# Fitting a nanobody to RsfS

A surface that mixes exposed hydrophobic side chains with charged ones poses a chemical problem: a binder must cover the greasy parts without stranding polar groups away from water. This site on the ribosomal silencing factor RsfS from Tissierellia is such a surface, built from strands, loops and helices. All structures and shifts in binding described here were computed, and none was measured.

The target sequence: MANLQEQIQAITQACQDKKASDIDVLPVGKMTSLTEYFVLASGNSTAQVDAIADAVIEKMEDLGIEPSHRQGQREARWIVLDFGDVIVHIFHREERDYYGLERLWKKDREEDHEED

The starting nanobody: QVQLVESGGGLVQPGGSLRLSCVDSRSLSRYNPYNWYRQAPGKERELVAALIVFDIPKYADSVKGRFTISRDNAKNTVYLQMRDLKPEDTAVYYCNLREPGSRAEDPWGQGTQVTVSS

In silico complex, binder last:
């Protein structure tokens, strides 16, 4: 099975191949015990968001990895792909700021310095 | 039809504690964010706390360190544990969820009133 870094690289490459914007890799393992990383990506249209998701699934399939959960692809506004240690979130750009996931990453790093 | 029912509010002295409950008639999902909002009279509804996907908590700066969001899947319930309550926490508290793949906003429930006064 491809290691975690190889998985993240495959996911980010798939996003790049489909011209995704705002590709971010967030180490979330300190915030939850359920996974290690989020990978965020955005598309400008539902067609692009759907294509990004398909590319990610295909790239991970090449590594022998299937998602254990897929949600949101029919509407293609916010798609979640759960690969176990990596969760991929693909947003239409209008949805990207809804939960402020990037800001969550910044706040948690500041909290780490302050000792939880 | 989705129904989220808030409860657990009440009248409490400054420095006191309350635990709010948000019961979802369906099973909870780690992929669905659950949010607590509050609205004081004459003010806009504001986000207070959320369980973002995979139980990652997020808090408004005004409640950070005092409020804790959690869930109990066996009871289909999301909790907001509020400690060190202050008069400015007085508001009606609402819960809601946002599902990946859904654009429809769920209707707001009646909420639960929290009043902090001496």
């Amino acid at each position: 099975m491809a290691n975690l870094q190889e998985q993240i690289q495959a996911i980010t490459q798939a996003c790049q191949d489909k011209k995704a914007s705002d590709i971010d890799v967030l180490p979330v393992g300190k915030m939850t015990s359920l996974t290690e990383y989020f990978v965020l990506a955005s598309g400008n249209s539902t067609a692009q968001v759907d294509a990004i998701a398909d590319a990610v699934i295909e790239k991970m399939e090449d590594l022998g990895i299937e998602p254990s959960h897929r949600q949101g692809q029919r509407e293609a506004r916010w798609i979640v792909l759960d690969f176990g240690d990596v969760i991929v979130h693909i947003f239409h750009r209008e949805e990207r700021d809804y939960y402020g996931l990037e800001r969550l990453w910044k706040k948690d790093r500041e909290e780490d310095h302050e000792e939880d | 039809q989705v129904q989220l029912v808030e409860s657990g509010g009440g009248l409490v002295q400054p420095g006191g504690s309350l635990r709010l409950s948000c019961v979802d008639s369906r099973s909870l999902s780690r992929y669905n964010p659950y949010n607590w909002y509050r609205q004081a009279p004459g003010k806009e509804r504001e986000l207070v706390a959320a369980l973002i996907v995979f139980d990652i908590p997020k808090y408004a700066d005004s409640v950070k360190g005092r409020f804790t969001i959690s869930r109990d899947n066996a009871k289909n319930t999301v909790y907001l544990q509020m400690r060190d309550l202050k008069p400015e926490d007085t508001a009606v508290y609402y819960c809601n969820l946002r599902e990946p793949g859904s654009r429809a906003e769920d209707p707001w429930g009646q909420g639960t009133q929290v009043t902090v006064s001496s």

Numbering runs sequentially along each chain, without an antibody scheme. Each round changed the template, the best binder so far, and was compared with it.

## Around the target's W78

In round 1, R30->K/P100->G was predicted to be harmless, and the template stayed. Lysine lay against target L34 as arginine had. Glycine gave up the proline's packing on target Q71, W78 and V80 and its backbone hydrogen bond to Q71, so the contacts do not explain the tie.

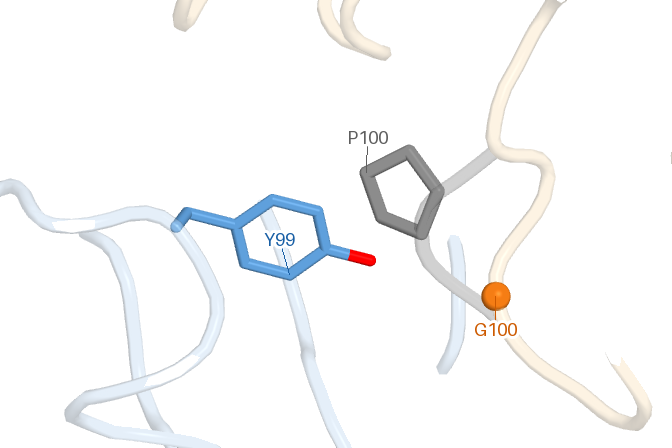
P100->G near target Y99, with the old binder laid onto the new pose, the old side chain gray, the new one orange and the target blue. These views use one predicted model apiece and draw its polar contacts as dashes; the discussion ignores those that don't recur across predictions.

Round 2 made P33->I, and the modelled interface improved greatly, giving a new template. Proline in CDR1 had touched target W78 and Y99; isoleucine reached W78 and L101. The pose shifted, bringing binder I52 onto target W105 and breaking the salt bridge from binder R103 to target E95. A branched hydrocarbon probably suited this nonpolar patch better.

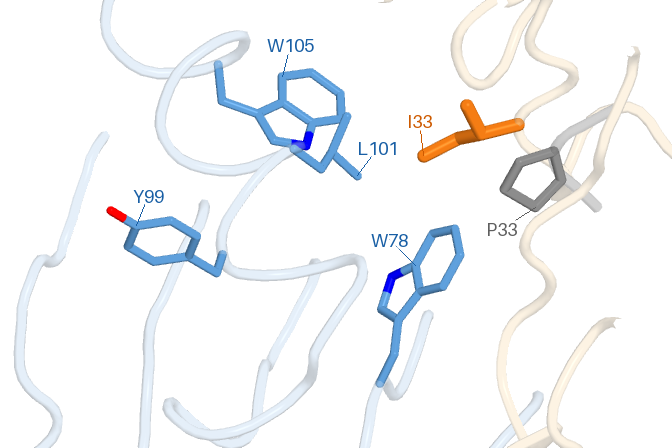
P33->I with target W78, Y99, L101 and W105.

R98->M/G101->S, in CDR3, underperformed in silico in round 3. Methionine traded salt bridges with target E95 and D97 for packing on Y99, still touching W78. Serine kept the glycine's backbone hydrogen bond to target W78 and added contact with G72. Either change could have been responsible.

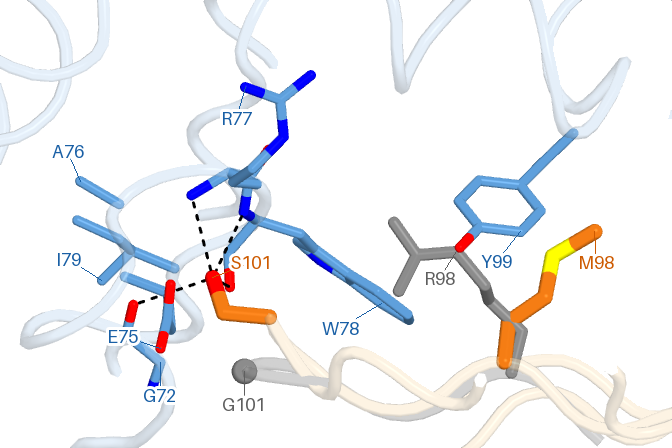
R98->M/G101->S with target G72, E75, R77, W78 and Y99.

## The strands and the neighboring loop

Round 4's I33->M/F54->L was predicted to be severely damaging. Isoleucine had rested on target W78 and L101, and the CDR2 phenylalanine on L34. The variant could not be placed reliably, leaving no new contacts to interpret.

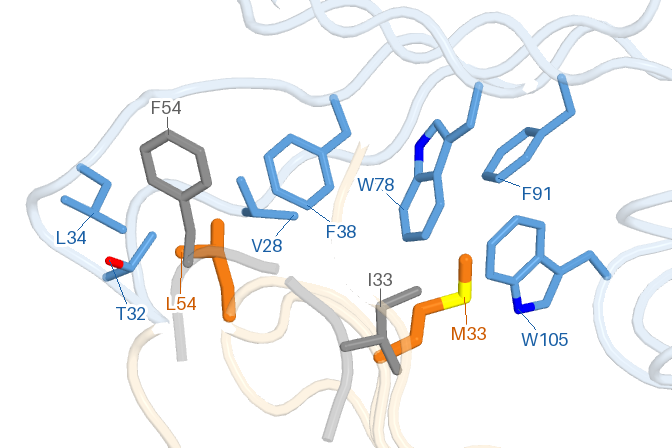
I33->M/F54->L with target T32, L34, F38 and W78.

With Y31->I alone, in round 5, the modelled interaction became far weaker, and again no dependable pose emerged. Tyrosine had lain across target H69, V80 and D82 and hydrogen-bonded to D82. Isoleucine offers neither a flat ring nor a hydroxyl, and both may have mattered.

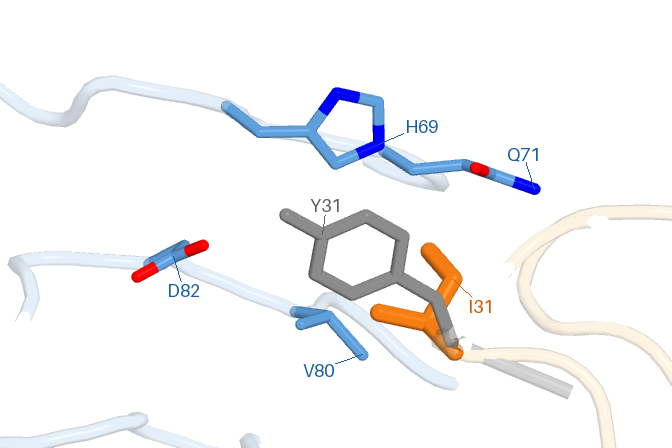
Y31->I with target H69, Q71, V80 and D82.

I56->Y was predicted to be harmful in round 6. The CDR2 isoleucine had nestled among target V28, M31, T32 and F38, whereas tyrosine kept only M31 and reached toward W105. The ring was probably too bulky for that niche.

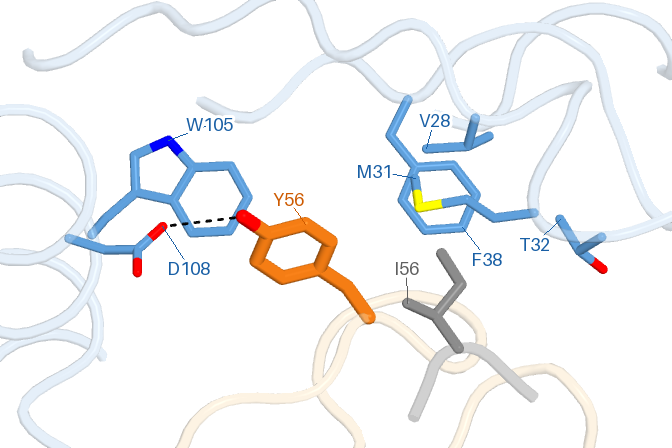
I56->Y with target V28, M31, T32, F38 and W105.

## The helical side and the strands beside it

In round 7, I52->L/R98->M outperformed the template in silico and replaced it. Position 52 moved from target W105 to L104, while methionine left the arginine's contacts with W78, E95 and D97 to lie on target Y98 and Y99. Binder D55 also met target L34, and binder R103 met Y98. Nonpolar packing apparently could compensate for the salt bridges, though neither change was isolated. The contrast with round 3 cast suspicion on G101->S.

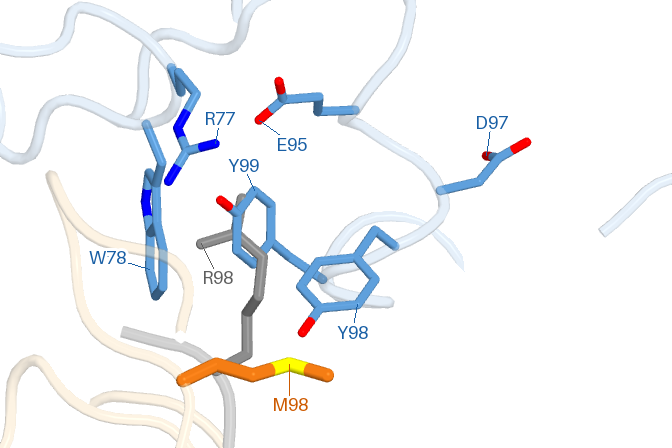
R98->M with target W78, E95, D97, Y98 and Y99.

The modelled interface deteriorated sharply with Y31->W/R103->Y in round 8. Tryptophan still covered target H69 and V80 but lost D82 and its hydrogen bond. The new CDR3 tyrosine sat on target E75 and R77, whereas arginine had touched Y98. Either loss may have contributed.

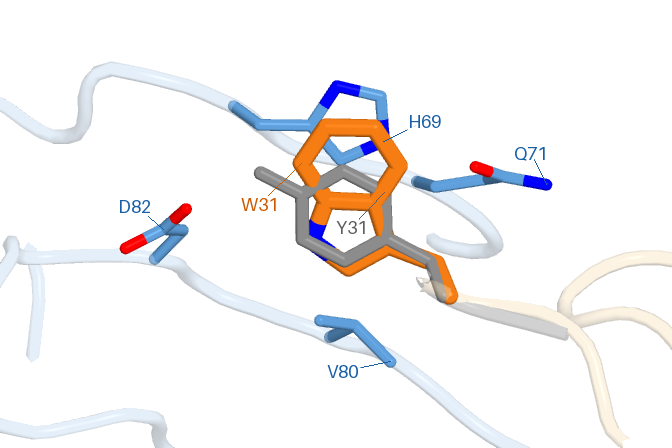
Y31->W with target H69, Q71, V80 and D82.

Round 9 tried F54->Y/G101->A, which was predicted to be very harmful. Tyrosine retained target T32, L34, T35 and I87 and gained a hydrogen bond to D82, but lost F38. Alanine formed a backbone hydrogen bond with target W78, which glycine had only grazed in this template. Elsewhere, binder V53 left target W78, binder M98 left Y98, and binder R103 approached the like charge of target R77. The added hydrogen bonds seemingly could not offset the disturbed packing.

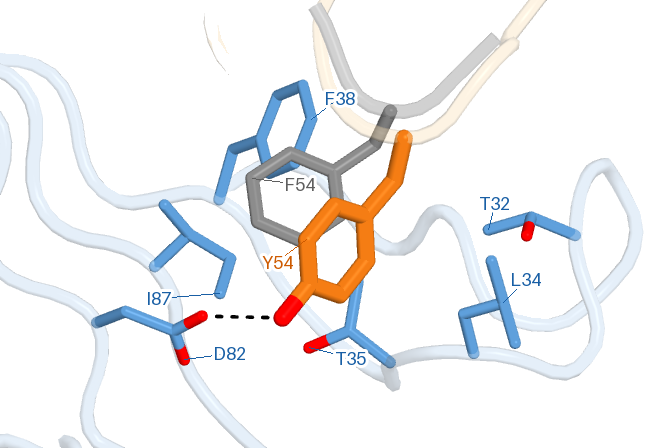
F54->Y with target T32, L34, T35, F38, D82 and I87.

I33->K underperformed in silico in round 10. Lysine held on to target L101 but lost W78, suggesting that a flexible, charged chain filled this hydrophobic spot less well than isoleucine.

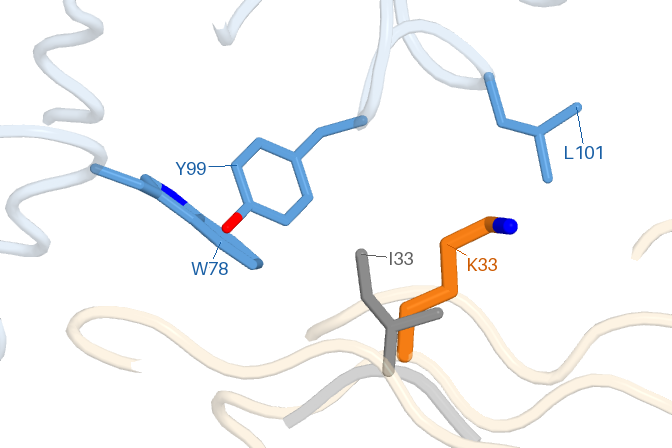
I33->K with target W78, Y99 and L101.

## The CDR2 and CDR3 contacts

The modelled interaction grew stronger with F54->M/P57->V in round 11, and both changes were carried forward. Methionine matched the phenylalanine's packing on target L34, T35, F38 and I87 and its backbone hydrogen bond to T32. Position 57 made no lasting contact as either residue. Binder S102 gained target E75, while binder P100 lost its hydrogen bond to Q71. The contacts leave the gain largely unexplained; a more adaptable side chain or loop is one possibility.

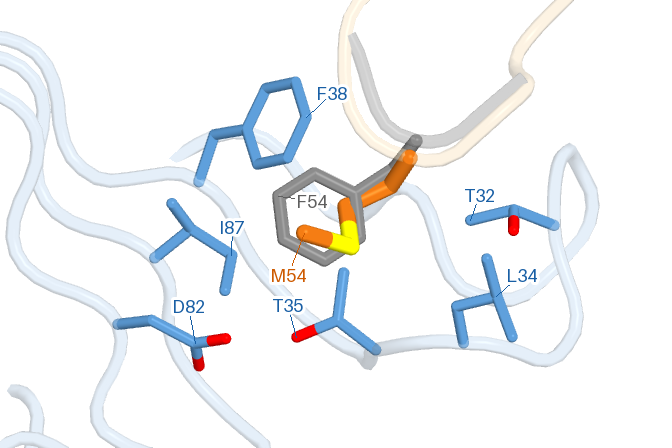
F54->M with target T32, L34, T35, F38 and I87.

D55->N/P100->G, in round 12, was predicted to be harmful. Asparagine touched target L34 as aspartate had, but glycine merely brushed the surface where proline had packed on target Q71, W78 and V80. Binder Y31 also lost target V80. Since the same glycine had been tolerated in round 1, any cost of removing proline seems to depend on context.

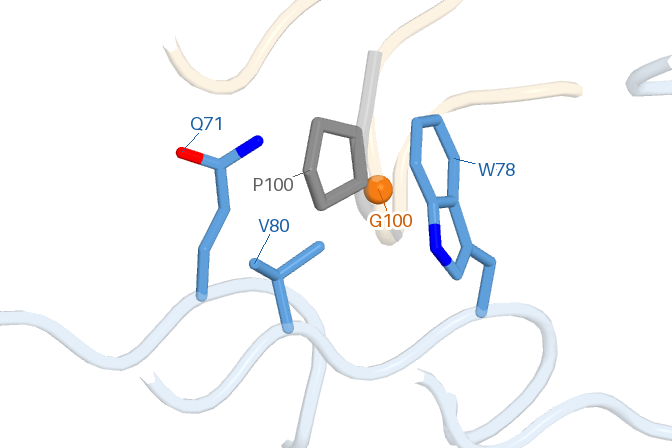
P100->G with target Q71, W78 and V80.

Round 13 brought I33->V/M98->L, which was predicted to be tolerated, with no clear gain, so the template stood. Valine only skimmed the isoleucine's partners, target W78 and L101, while leucine covered target Y98 and Y99 like methionine. Preserving hydrophobic character at both positions was perhaps enough.

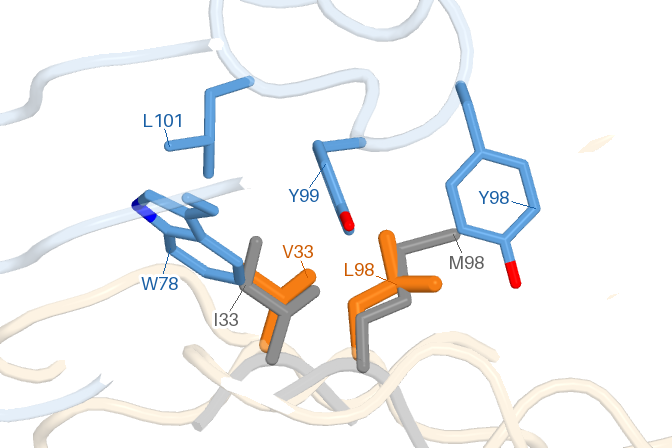
I33->V/M98->L with target W78, Y98, Y99 and L101.

With I56->E/G101->A in round 14, the modelled interaction weakened greatly. Glutamate kept target V28 and M31 and hydrogen-bonded to W105, but lost T32 and F38. Alanine lacked the glycine's backbone bond to target W78. A carboxylate in a greasy niche was plausibly costly, though the alanine may have shared the blame.

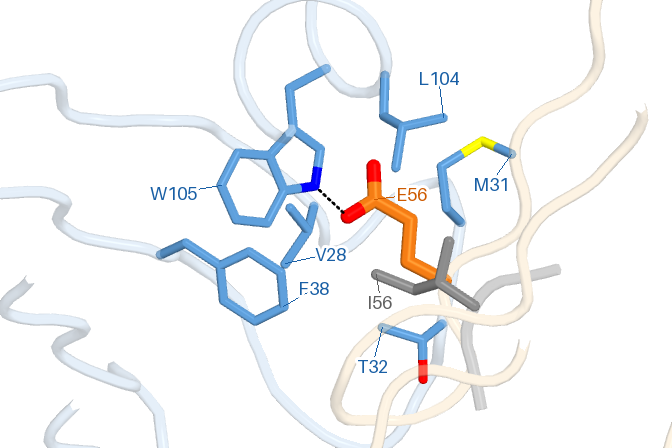
I56->E with target V28, M31, T32, F38 and W105.

Y31->W/S102->D underperformed in silico in round 15. Tryptophan touched target H69, V80 and D82 but, as before, lacked the tyrosine's hydrogen bond. Aspartate lost the serine's contact with target E75, possibly through repulsion between the acids.

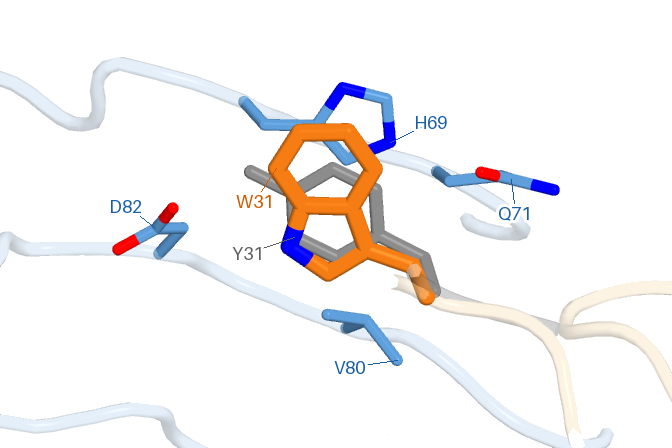
Y31->W with target H69, Q71, V80 and D82.

## CDR3 and CDR1 beside the target's W78

In round 16, G101->M made the modelled interface deteriorate. The backbone hydrogen bond to target W78 disappeared, and methionine only glanced off target R77, W78 and Y99. Serine and alanine had also appeared in losing variants, sometimes with that bond present, so glycine's small size or backbone freedom may have mattered more than the bond itself.

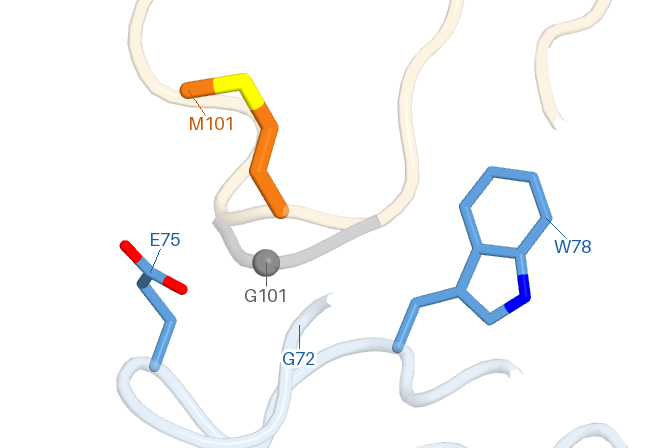
G101->M with target G72, E75 and W78.

I33->E/M98->R was predicted to be highly damaging in round 17 and yielded no trustworthy pose. Charges replaced the hydrocarbon on target W78 and L101 and the methionine on target Y98 and Y99. Arginine had occupied position 98 in earlier, well-placed designs, making glutamate the likelier culprit.

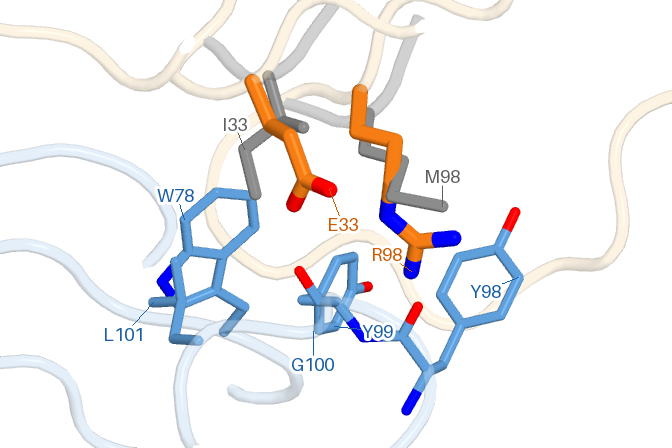
I33->E/M98->R, laid onto the template's pose, with target W78, Y98, Y99 and L101.

## What the site asks of a binder

The best design came from round 11 and carried P33->I/I52->L/F54->M/P57->V/R98->M. It far outperformed the starting nanobody in silico, with a confidently modelled interface.

Its sequence: QVQLVESGGGLVQPGGSLRLSCVDSRSLSRYNIYNWYRQAPGKERELVAALLVMDIVKYADSVKGRFTISRDNAKNTVYLQMRDLKPEDTAVYYCNLMEPGSRAEDPWGQGTQVTVSS

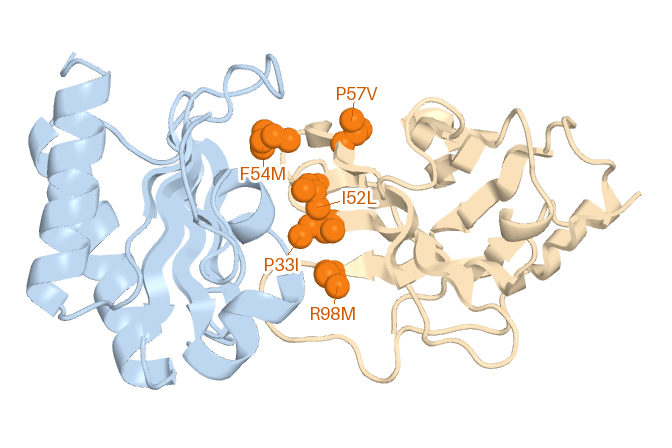
The final complex, with the target pale blue, the binder pale orange and side chains that differ from the start as orange spheres.

The predictions favor a largely hydrophobic interface with a few well-placed polar bonds. Binder position 33 does best with a branched aliphatic residue against target W78 and L101, and position 56 with isoleucine among target V28, M31, T32 and F38. Position 31 favors tyrosine, lying over target H69 and V80 and hydrogen-bonding to D82. Glycine is preferred at binder 101, next to the backbone of target W78.

Support is less direct for methionine at binder 54 against target L34, T35, F38 and I87, leucine at 52 against target L104, and methionine or leucine at 98 over target Y98 and Y99, since these were only tested in pairs. Binder V53, never varied, and P100 complete the cover over target W78, while binder R103 pairs with target E95.

The models argue against charge at binder 33, bulk or an acid at 56, replacing Y31, and adding a side chain at 101. They also caution against trading close nonpolar packing for an extra hydrogen bond.